# Reading a Helical Binder's Interface, Replacement by Replacement

The target is a DUF5817 domain-containing protein from Thermoplasmata; the sequence below may be one domain of it.

Target sequence: MMFAVVACRECLKKRMVDLADKTSTCPYCGTSGPHKNLNIYFQSEDQSLVRAALRQLTGFVPPVEKKSTSDADPYSTLEYRYEHCHSVDEKMRVLAEGLTAVYGEFTFEDLEKIEPKHAEKYLKAMLVEGYVHETKYGRYTA

The starting design is a minibinder of 91 residues.

Starting design: SLIDELIQLLNIAEVDINIANNLMSEIQEIQKELREKRRKYGKDDPEVQRLKQEIREYLDKKEKVEQDVIKELELIIDTIDMIPFKYFNNQ

Structure prediction before any mutation:
């Protein structure tokens, strides 16, 4: 199955759609319409990753229904981007942006799940480079 | 007394927490200057490198103060555990 974040054609609010369906109804304005020609902001087979992207774009997503597939799915998208980095500096920027996009404010443990070997070294480096800052003890954001 | 010791430990911890919070704010100010200078002059500019070194030094200071806070909180917990529960509640 493929899920996507799109903008509603009528009210322009961001929402999730299942691209396996041909049509859907906007939960905000009630407009029904086809999925063809939608501007897709992000798509994935993993619904949890699409919901995380929607949260980043809107700043709020209603409580996730029981149909969420896995907590590890936000890590899978970020880990894919991270795995394709070519330098330590690029890794730090991807981590800073990606962890902030997923969590808003992330912890050392959130970082450690993606980079268990170098997490402490990279967090300190991200702070030194100014890619992230500490908002309160143990909480970081870009 | 144990209560007097607890009050003293709480006061010491409060001072160190304030120091750590001030260091956090100072680091953020240096990070703002760092981002501005890097945008303007590039990553290899000597001032950019100096600001990064200053951030490292402040981060090291903050870490040491945070370790002190943890030790002080552990002592506070140990001091509370020395006060018998029935004695504390009956006073």
């Amino acid at each position: 199955m493929m899920f996507a974040v799109v903008a509603c054609r009528e009210c322009l609010k961001k929402r999730m759609v299942d691209l396996a369906d041909k049509t859907s109804t906007c939960p905000y304005c009630g407009t029904s319409g086809p999925h063809k020609n939608l501007n897709i902001y992000f798509q994935s087979e993993d619904q949890s990753l699409v919901r995380a992207a929607l949260r980043q774009l809107t700043g709020f997503v209603p409580p996730v229904e029981k149909k969420s597939t896995s907590d590890a799915d936000p890590y899978s998208t970020l880990e894919y981007r991270y795995e394709h980095c070519h330098s330590v500096d690029e890794k730090m920027r991807v981590l800073a942006e990606g962890l902030t996009a997923v969590y808003g404010e992330f912890t050392f443990e959130d970082l450690e799940k993606i980079e268990p070997k170098h997490a402490e070294k990279y967090l300190k480096a991200m702070l030194v480079e100014g890619y992230v800052h500490e908002t309160k003890y143990g909480r970081y954001t870009a | 007394s144990l209560i007097d010791e607890l009050i003293q430990l709480l006061n010491i911890a409060e001072v160190d927490i304030n120091i750590a919070n001030n260091l956090m704010s100072e680091i953020q100010e240096i990070q703002k200057e760092l981002r501005e200078k890097r945008r303007k002059y590039g990553k290899d500019d000597p001032e950019v490198q100096r600001l990064k070194q200053e951030i490292r030094e402040y981060l090291d200071k903050k870490e040491k103060v945070e370790q002190d806070v943890i030790k002080e909180l552990e002592l506070i917990i140990d001091t509370i555990d020395m006060i018998p529960f029935k004695y504390f509640n009956n006073q």

Every structure here is a computed model, and the direction of each binding change is likewise a computer prediction that no experiment has confirmed.

In the model, two binder helices lie against a target surface made of a helix end (Lys124 to Glu129), a loop (Gly130 to Val132) and a strand (His133 to Lys136), with Tyr137 just beyond. On the binder's helix 1, Met24 and Gln28 face the strand, Gln31 and Arg35 reach backbone in and around the loop, and Arg38 pairs with the target's Glu129. On helix 2, Lys52 also pairs with Glu129, Ile55, Arg56 and Leu59 cover the target's Val128 and Leu127, and Glu66 lies near Tyr137.

Each mutant below is compared with the reference, the best design so far.

## L34V + I70W

Does L34V + I70W make this binder a better binder?

Result: Yes, it is predicted to be better, and both replacements carry forward. On helix 1, Leu34 packs against the target's Glu129, while Val34 only grazes Val128 and Glu129. Near the end of helix 2, Ile70 has slight contact with the target's Tyr137, whereas Trp70 hydrogen-bonds to it. The new polar contact and larger aromatic surface may explain the gain, but the pair is not separated, and the pose moves.

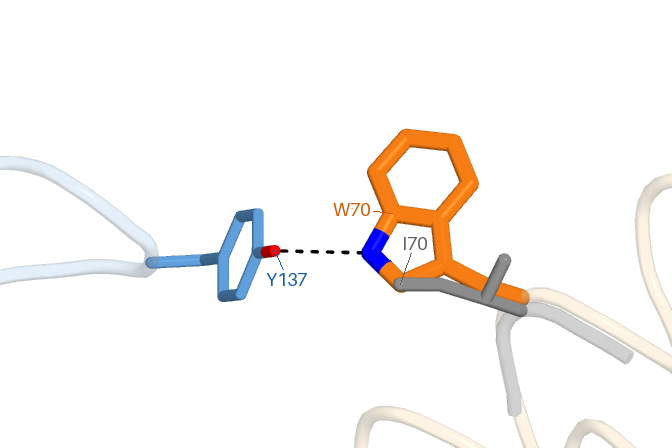
Close-up of I70W, with the old side chain in gray, the new one in orange and the target's Tyr137 in blue. The close-ups each come from a single predicted structure, whose polar contacts are dashed; only those that persist from model to model count as bonds in the text.

## R35Q + W70Y

Say what R35Q + W70Y does to the interaction with the target.

Result: It is predicted to loosen the interaction, so the reference stays. On helix 1, Gln35 keeps the hydrogen bond that Arg35 makes to the backbone of the target's Gly130. On helix 2, Tyr70 has no lasting contact with the target, so Trp70's bond to Tyr137 is gone. That loss probably contributes, though Arg35's positive charge disappears too.

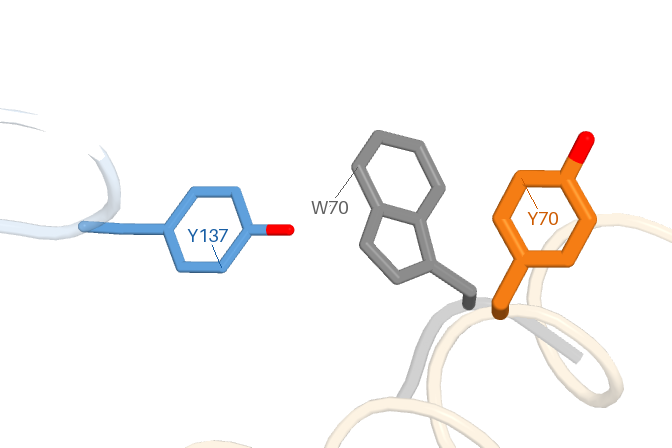
Close-up of W70Y, with the target's Tyr137.

## R38L + K52N

For the R38L + K52N mutant, indicate the direction of any change in binding to the target.

Result: Sharply downward, by prediction; the reference stays. Arg38 on helix 1 and Lys52 on helix 2 both form salt bridges with the target's Glu129, and Arg38 also bonds to its backbone. Neither Leu nor Asn carries a positive charge, so Glu129 probably loses both partners. The mutant's modelled placement is too uncertain for its new contacts to be read.

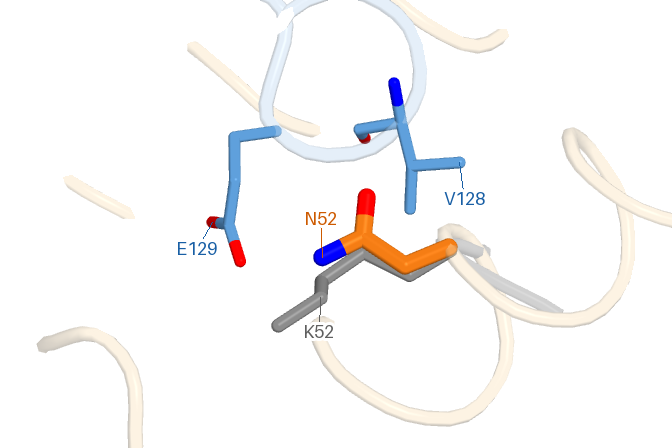
Close-up of K52N, the mutant laid onto the earlier design's pose, with the target's Val128 and Glu129.

## Q31F

Rank Q31F against the reference: which binds the target more strongly?

Result: The reference, by a wide predicted margin, and it stays. Gln31, on helix 1, hydrogen-bonds to the backbone of the target's Leu127 and Val132 and packs on Gly130 and His133. Phe31 touches more residues, adding Tyr131, Val132 and Ala142, but its side chain cannot make those hydrogen bonds. Nearby, Arg35 loses its bond to Gly130, and Arg38 gives up its salt bridge with Glu129 for contacts with the loop. More contact does not appear to repay lost polar bonds.

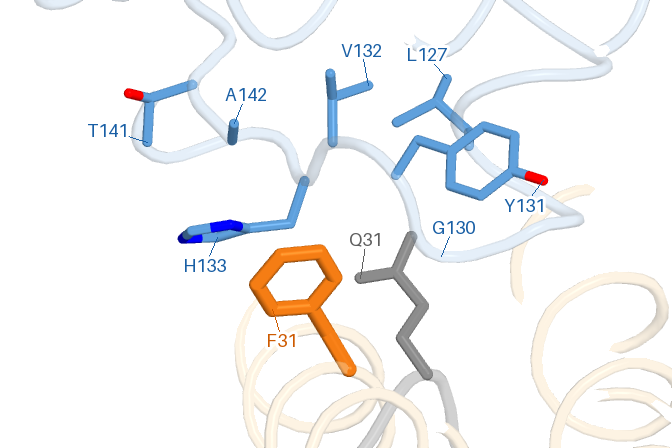
Close-up of Q31F, with the target's Leu127, Gly130, Tyr131, Val132, His133, Thr141 and Ala142.

## Q31H + E66Q

Does Q31H + E66Q make this binder a better binder?

Result: No, a far worse one is predicted, and the reference stays. Gln31 again stands to lose its two backbone hydrogen bonds. Glu66, on helix 2, packs on the target's Tyr137 but lies close to the like-charged Glu134; Gln66 removes that repulsion, yet the mutant shows no benefit. With no trustworthy pose, the blame cannot be divided.

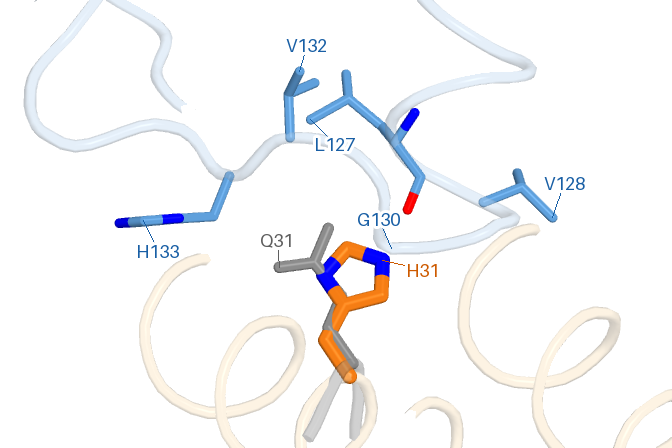
Close-up of Q31H, the mutant laid onto the earlier design's pose, with the target's Leu127, Val128, Gly130, Val132 and His133.

## M24Q + E66S

Say what M24Q + E66S does to the interaction with the target.

Result: It is predicted to loosen the interaction greatly; the reference stays. Met24, early in helix 1, packs on the target's Glu134 and Lys136. Gln24 instead hydrogen-bonds to the backbone of Glu134. On helix 2, the small Ser66 no longer reaches Tyr137, and Gln31 loses its packing on His133 as the pose shifts. Lost side-chain packing is a likely factor, but the two replacements are not separated.

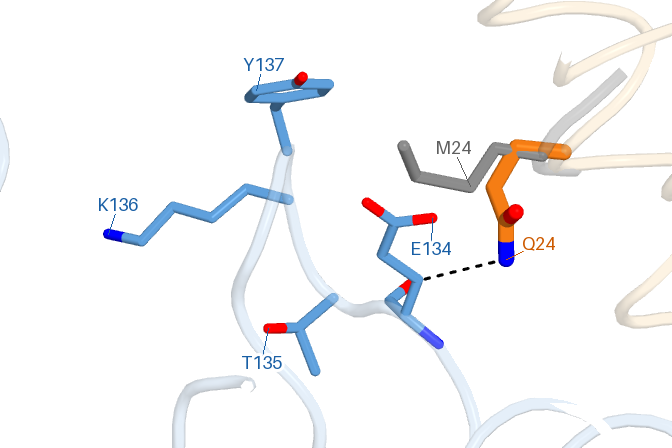
Close-up of M24Q, with the target's Glu134, Thr135, Lys136 and Tyr137.

## Q91N

For the Q91N mutant, indicate the direction of any change in binding to the target.

Result: No directional change is predicted, and the reference stays. Residue 91 is the binder's last, in a loop, and neither Gln nor Asn settles against the target. The two are also chemically alike, differing mainly in length, so a neutral outcome is unsurprising.

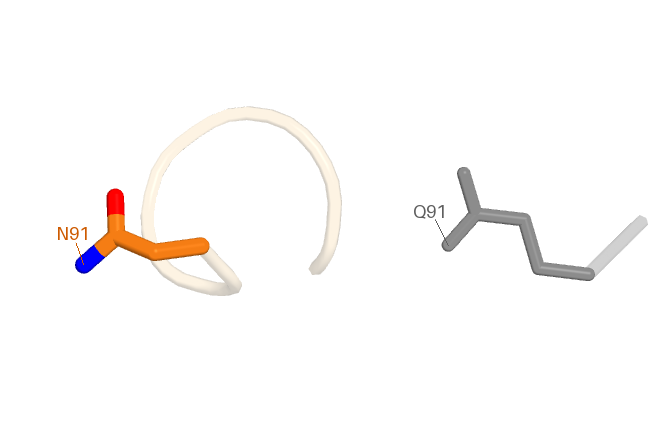
Close-up of Q91N, the old binder laid onto the new pose, with no target residue near enough to be drawn.

## K52I + R56V

Rank K52I + R56V against the reference: which binds the target more strongly?

Result: The reference, by a wide predicted margin, and it stays. Both positions are on helix 2. Lys52 packs on the target's Val128 and Glu129 and forms a salt bridge with Glu129; Arg56 packs on Val128. Ile52 cannot keep the charge pairing, which probably hurts. The mutant's pose is not reliable enough to show what Val56 does.

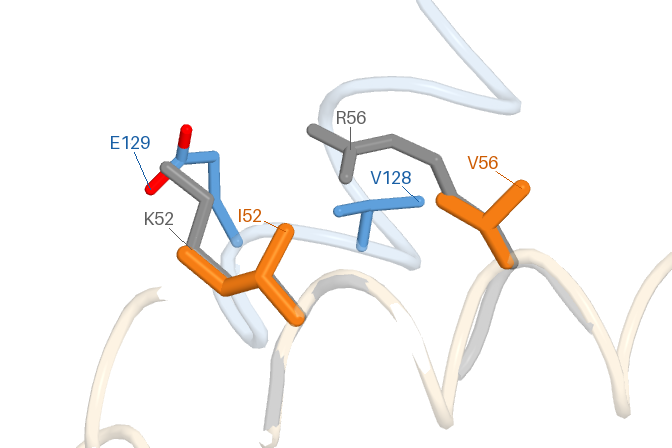
Close-up of K52I and R56V, the mutant laid onto the earlier design's pose, with the target's Val128 and Glu129.

## R38N + R56A

Does R38N + R56A make this binder a better binder?

Result: No, a far worse one is predicted, and the reference stays. Asn38 has no lasting target contact, so both the salt bridge and the backbone bond to Glu129 vanish. Ala56 leaves only a trace of the packing on Val128. On helix 1, Gln28 loses its packing on His133, Gln31 its packing on Gly130, and Arg35 its hydrogen bond to Gly130. The lost charge at 38 and lost bulk at 56 may both matter.

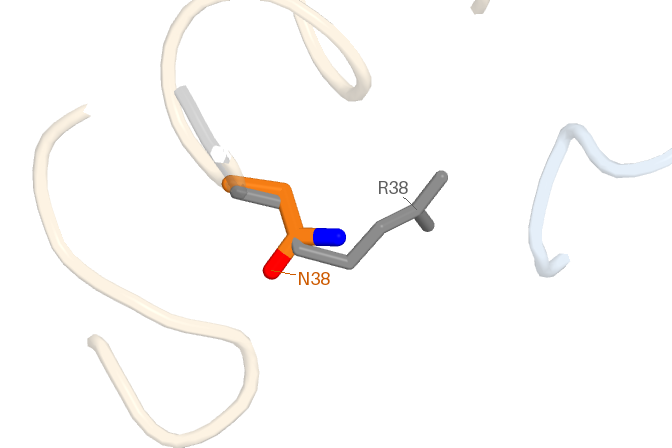
Close-up of R38N, the old binder laid onto the new pose, with no target residue near enough to be drawn.

## K52I

Say what K52I does to the interaction with the target.

Result: It is predicted to loosen the interaction greatly, and the reference stays. This replacement stands alone, so the effect belongs to position 52. Ile52 merely brushes the target's Val128 and Glu129, and the salt bridge is lost. Leu59 gains packing on Val128, which evidently does not compensate. A greasy side chain seems a poor substitute for a positive one beside Glu129.

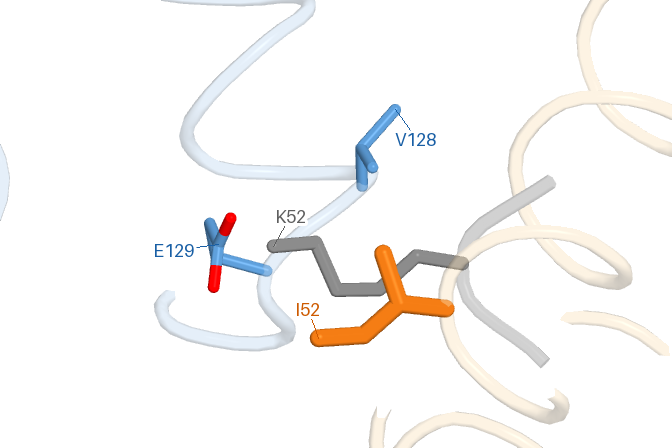
Close-up of K52I, with the target's Val128 and Glu129.

## M24R

For the M24R mutant, indicate the direction of any change in binding to the target.

Result: Upward, by prediction; M24R joins the reference. Arg24 packs on the same target residues as Met24, Glu134 and Lys136. Its positive charge may suit Glu134, although no salt bridge appears in the model and Lys136 is itself positive. The contacts alone do not settle the reason.

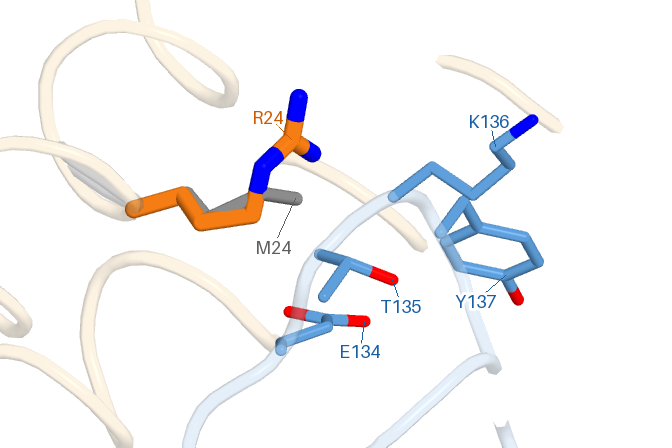
Close-up of M24R, with the target's Glu134, Thr135, Lys136 and Tyr137.

## K52V + R56Y

Rank K52V + R56Y against the reference: which binds the target more strongly?

Result: The reference is predicted to bind more strongly, and it stays. Val52 still packs on the target's Val128 but loses Glu129 altogether. Tyr56 keeps the Val128 contact and adds Lys124. The missing charge pairing at 52 is the likelier cost, though Arg56 is replaced at the same time.

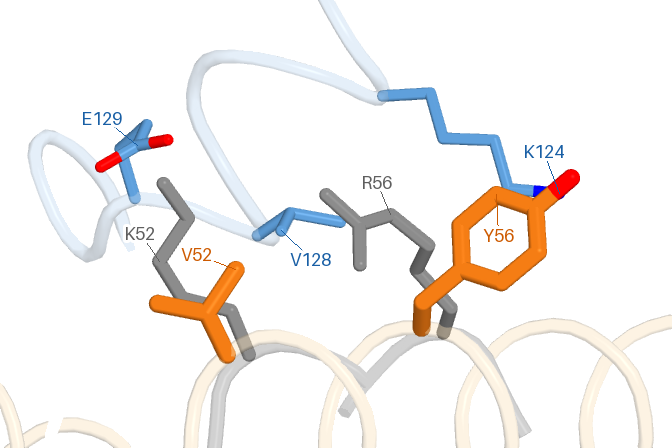
Close-up of K52V and R56Y, with the target's Lys124, Val128 and Glu129.

## Q31R + L59R

Does Q31R + L59R make this binder a better binder?

Result: No, a far worse one is predicted, and the reference stays. Gln31 supplies the backbone bonds to Leu127 and Val132, and Leu59, on helix 2, packs on the target's Leu127. Arg59 places a charge where one greasy side chain meets another, a plausible penalty. No dependable pose emerges, so the two effects cannot be told apart.

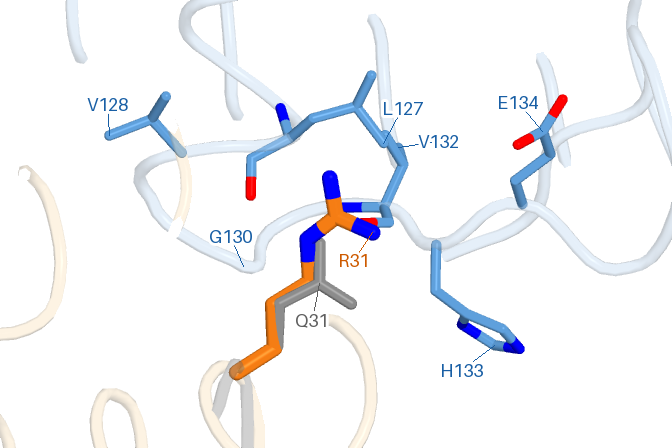
Close-up of Q31R, the mutant laid onto the earlier design's pose, with the target's Leu127, Val128, Gly130, Val132, His133 and Glu134.

## R35D + E66Y

Say what R35D + E66Y does to the interaction with the target.

Result: It is predicted to loosen the interaction greatly; the reference stays. Asp35 has no steady target contact, so the hydrogen bond to Gly130's backbone is lost, and the charge there is reversed. Tyr66 still packs on the target's Tyr137. The contacts therefore point towards position 35, without proving it.

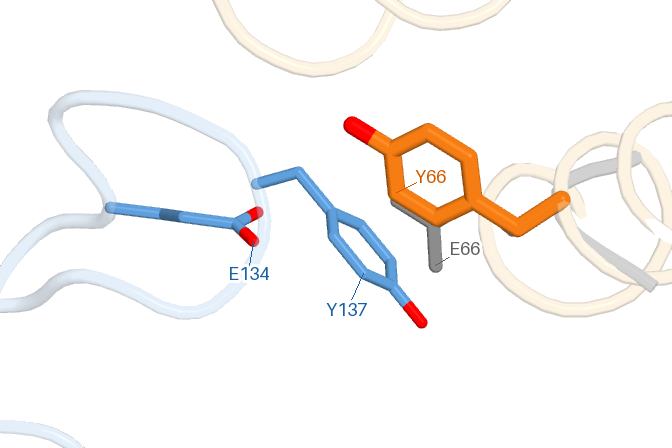
Close-up of E66Y, with the target's Glu134 and Tyr137.

## Q28Y + D68K

For the Q28Y + D68K mutant, indicate the direction of any change in binding to the target.

Result: Upward, by prediction, and both replacements join the reference. Gln28, on helix 1, packs on the target's His133 and hydrogen-bonds to the backbone of Glu134. Tyr28 keeps the first contact and drops the second; its aromatic ring may suit His133. On helix 2, neither Asp68 nor Lys68 holds any target contact. The gain cannot be assigned to either replacement.

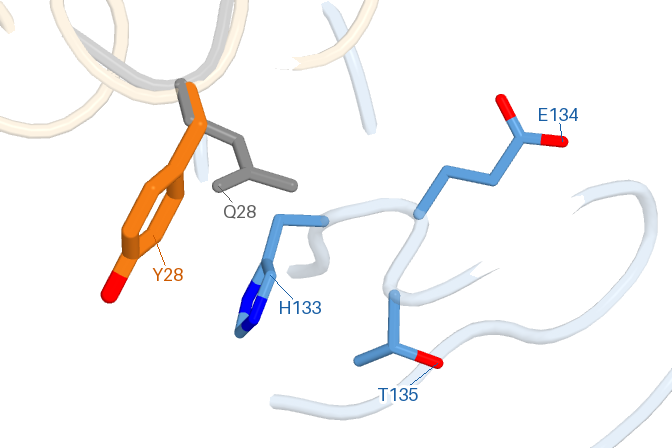
Close-up of Q28Y, with the target's His133, Glu134 and Thr135.

## R35A + K52L

Rank R35A + K52L against the reference: which binds the target more strongly?

Result: The reference is predicted to bind more strongly, and it stays. Ala35 is too short to replace Arg35's hydrogen bond to Gly130. Leu52 packs on the target's Val128 but cannot pair with Glu129, and Arg38 loses its backbone bond to Glu129. Lost polar contacts probably outweigh the greasy one that remains.

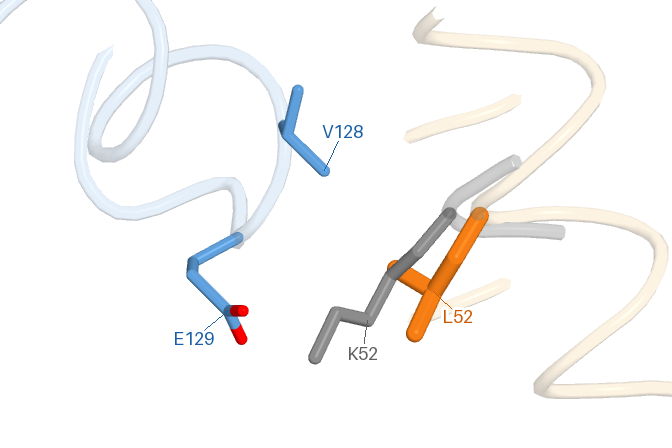
Close-up of K52L, with the target's Val128 and Glu129.

## Y28H

Does Y28H make this binder a better binder?

Result: No, it is predicted to be no different, so Tyr28 stays in the reference. His28 packs on the target's His133 just as Tyr28 does. Both side chains are aromatic, which may be why they are interchangeable here.

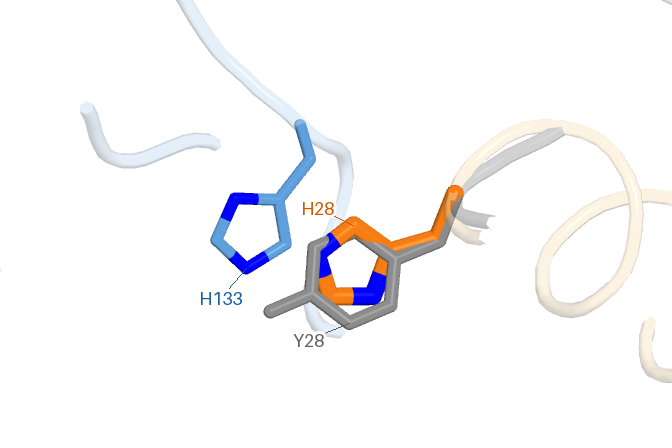
Close-up of Y28H, with the target's His133.

## K52I + L59Q

Say what K52I + L59Q does to the interaction with the target.

Result: It is predicted to loosen the interaction, and the reference stays. Ile52 again only skims Val128 and Glu129, without the salt bridge, and Gln59 has little left of Leu59's packing on the target's Leu127. Glu63, also on helix 2, gains a salt bridge with the target's Lys124, but this does not rescue the mutant.

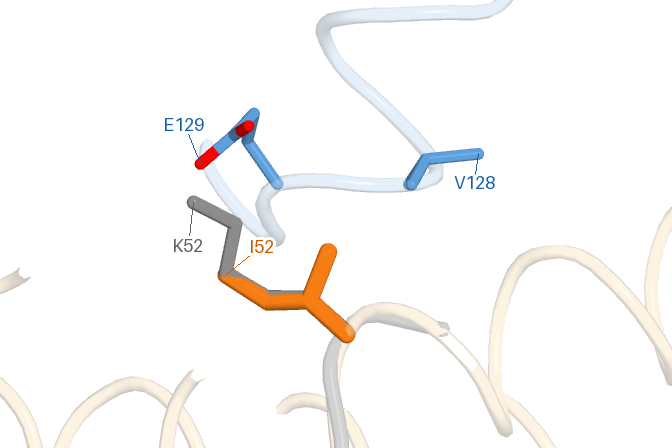
Close-up of K52I, the old binder laid onto the new pose, with the target's Val128 and Glu129.

## The best design

The overall best is the reference carrying L34V, I70W, M24R, Q28Y and D68K. It is predicted to bind far better than the starting design, with a confidently modelled interface.

Final design: SLIDELIQLLNIAEVDINIANNLRSEIYEIQKEVREKRRKYGKDDPEVQRLKQEIREYLDKKEKVEQKVWKELELIIDTIDMIPFKYFNNQ

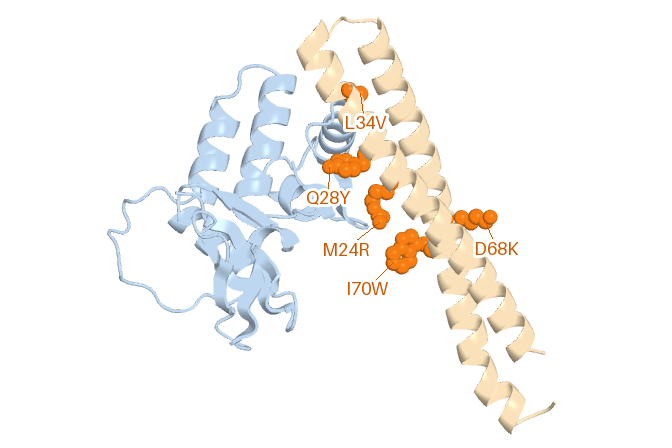
The whole final complex, with the target in pale blue, the binder in pale orange and the side chains that differ from the start as orange spheres.

## What this target wants from a binder

The predictions favor positive side chains around the target's Glu129. Lys52 is the best supported: Ile alone is far worse, and Asn, Val and Leu also fail, though in company. Arg38 appears to do similar work, but both of its replacements come paired with another.

At the loop, the predictions favor Gln31, whose side chain bonds to the backbone on either side of Gly130. Phe alone is far worse; His and Arg fail in pairs. Arg35 is best kept, since Gln, Asp and Ala all appear in losing pairs, even though Gln retains the hydrogen bond.

Along the strand, Arg24 is favored over Met, and an aromatic residue at 28 looks suitable, Tyr and His being equivalent. At the far end, Trp70 is favored for its contact with Tyr137, with the caution that its gain and its loss both come in pairs.

On helix 2, greasy Leu59 suits the target's Leu127, and Arg56 is worth keeping over Val128; evidence for both comes only from pairs. Glu66 looks awkward beside Glu134, yet Gln, Ser and Tyr there all sit in failing pairs, so no better choice is shown.

Above all, the predictions advise against trading a charge pair or a backbone hydrogen bond for greasy contact alone.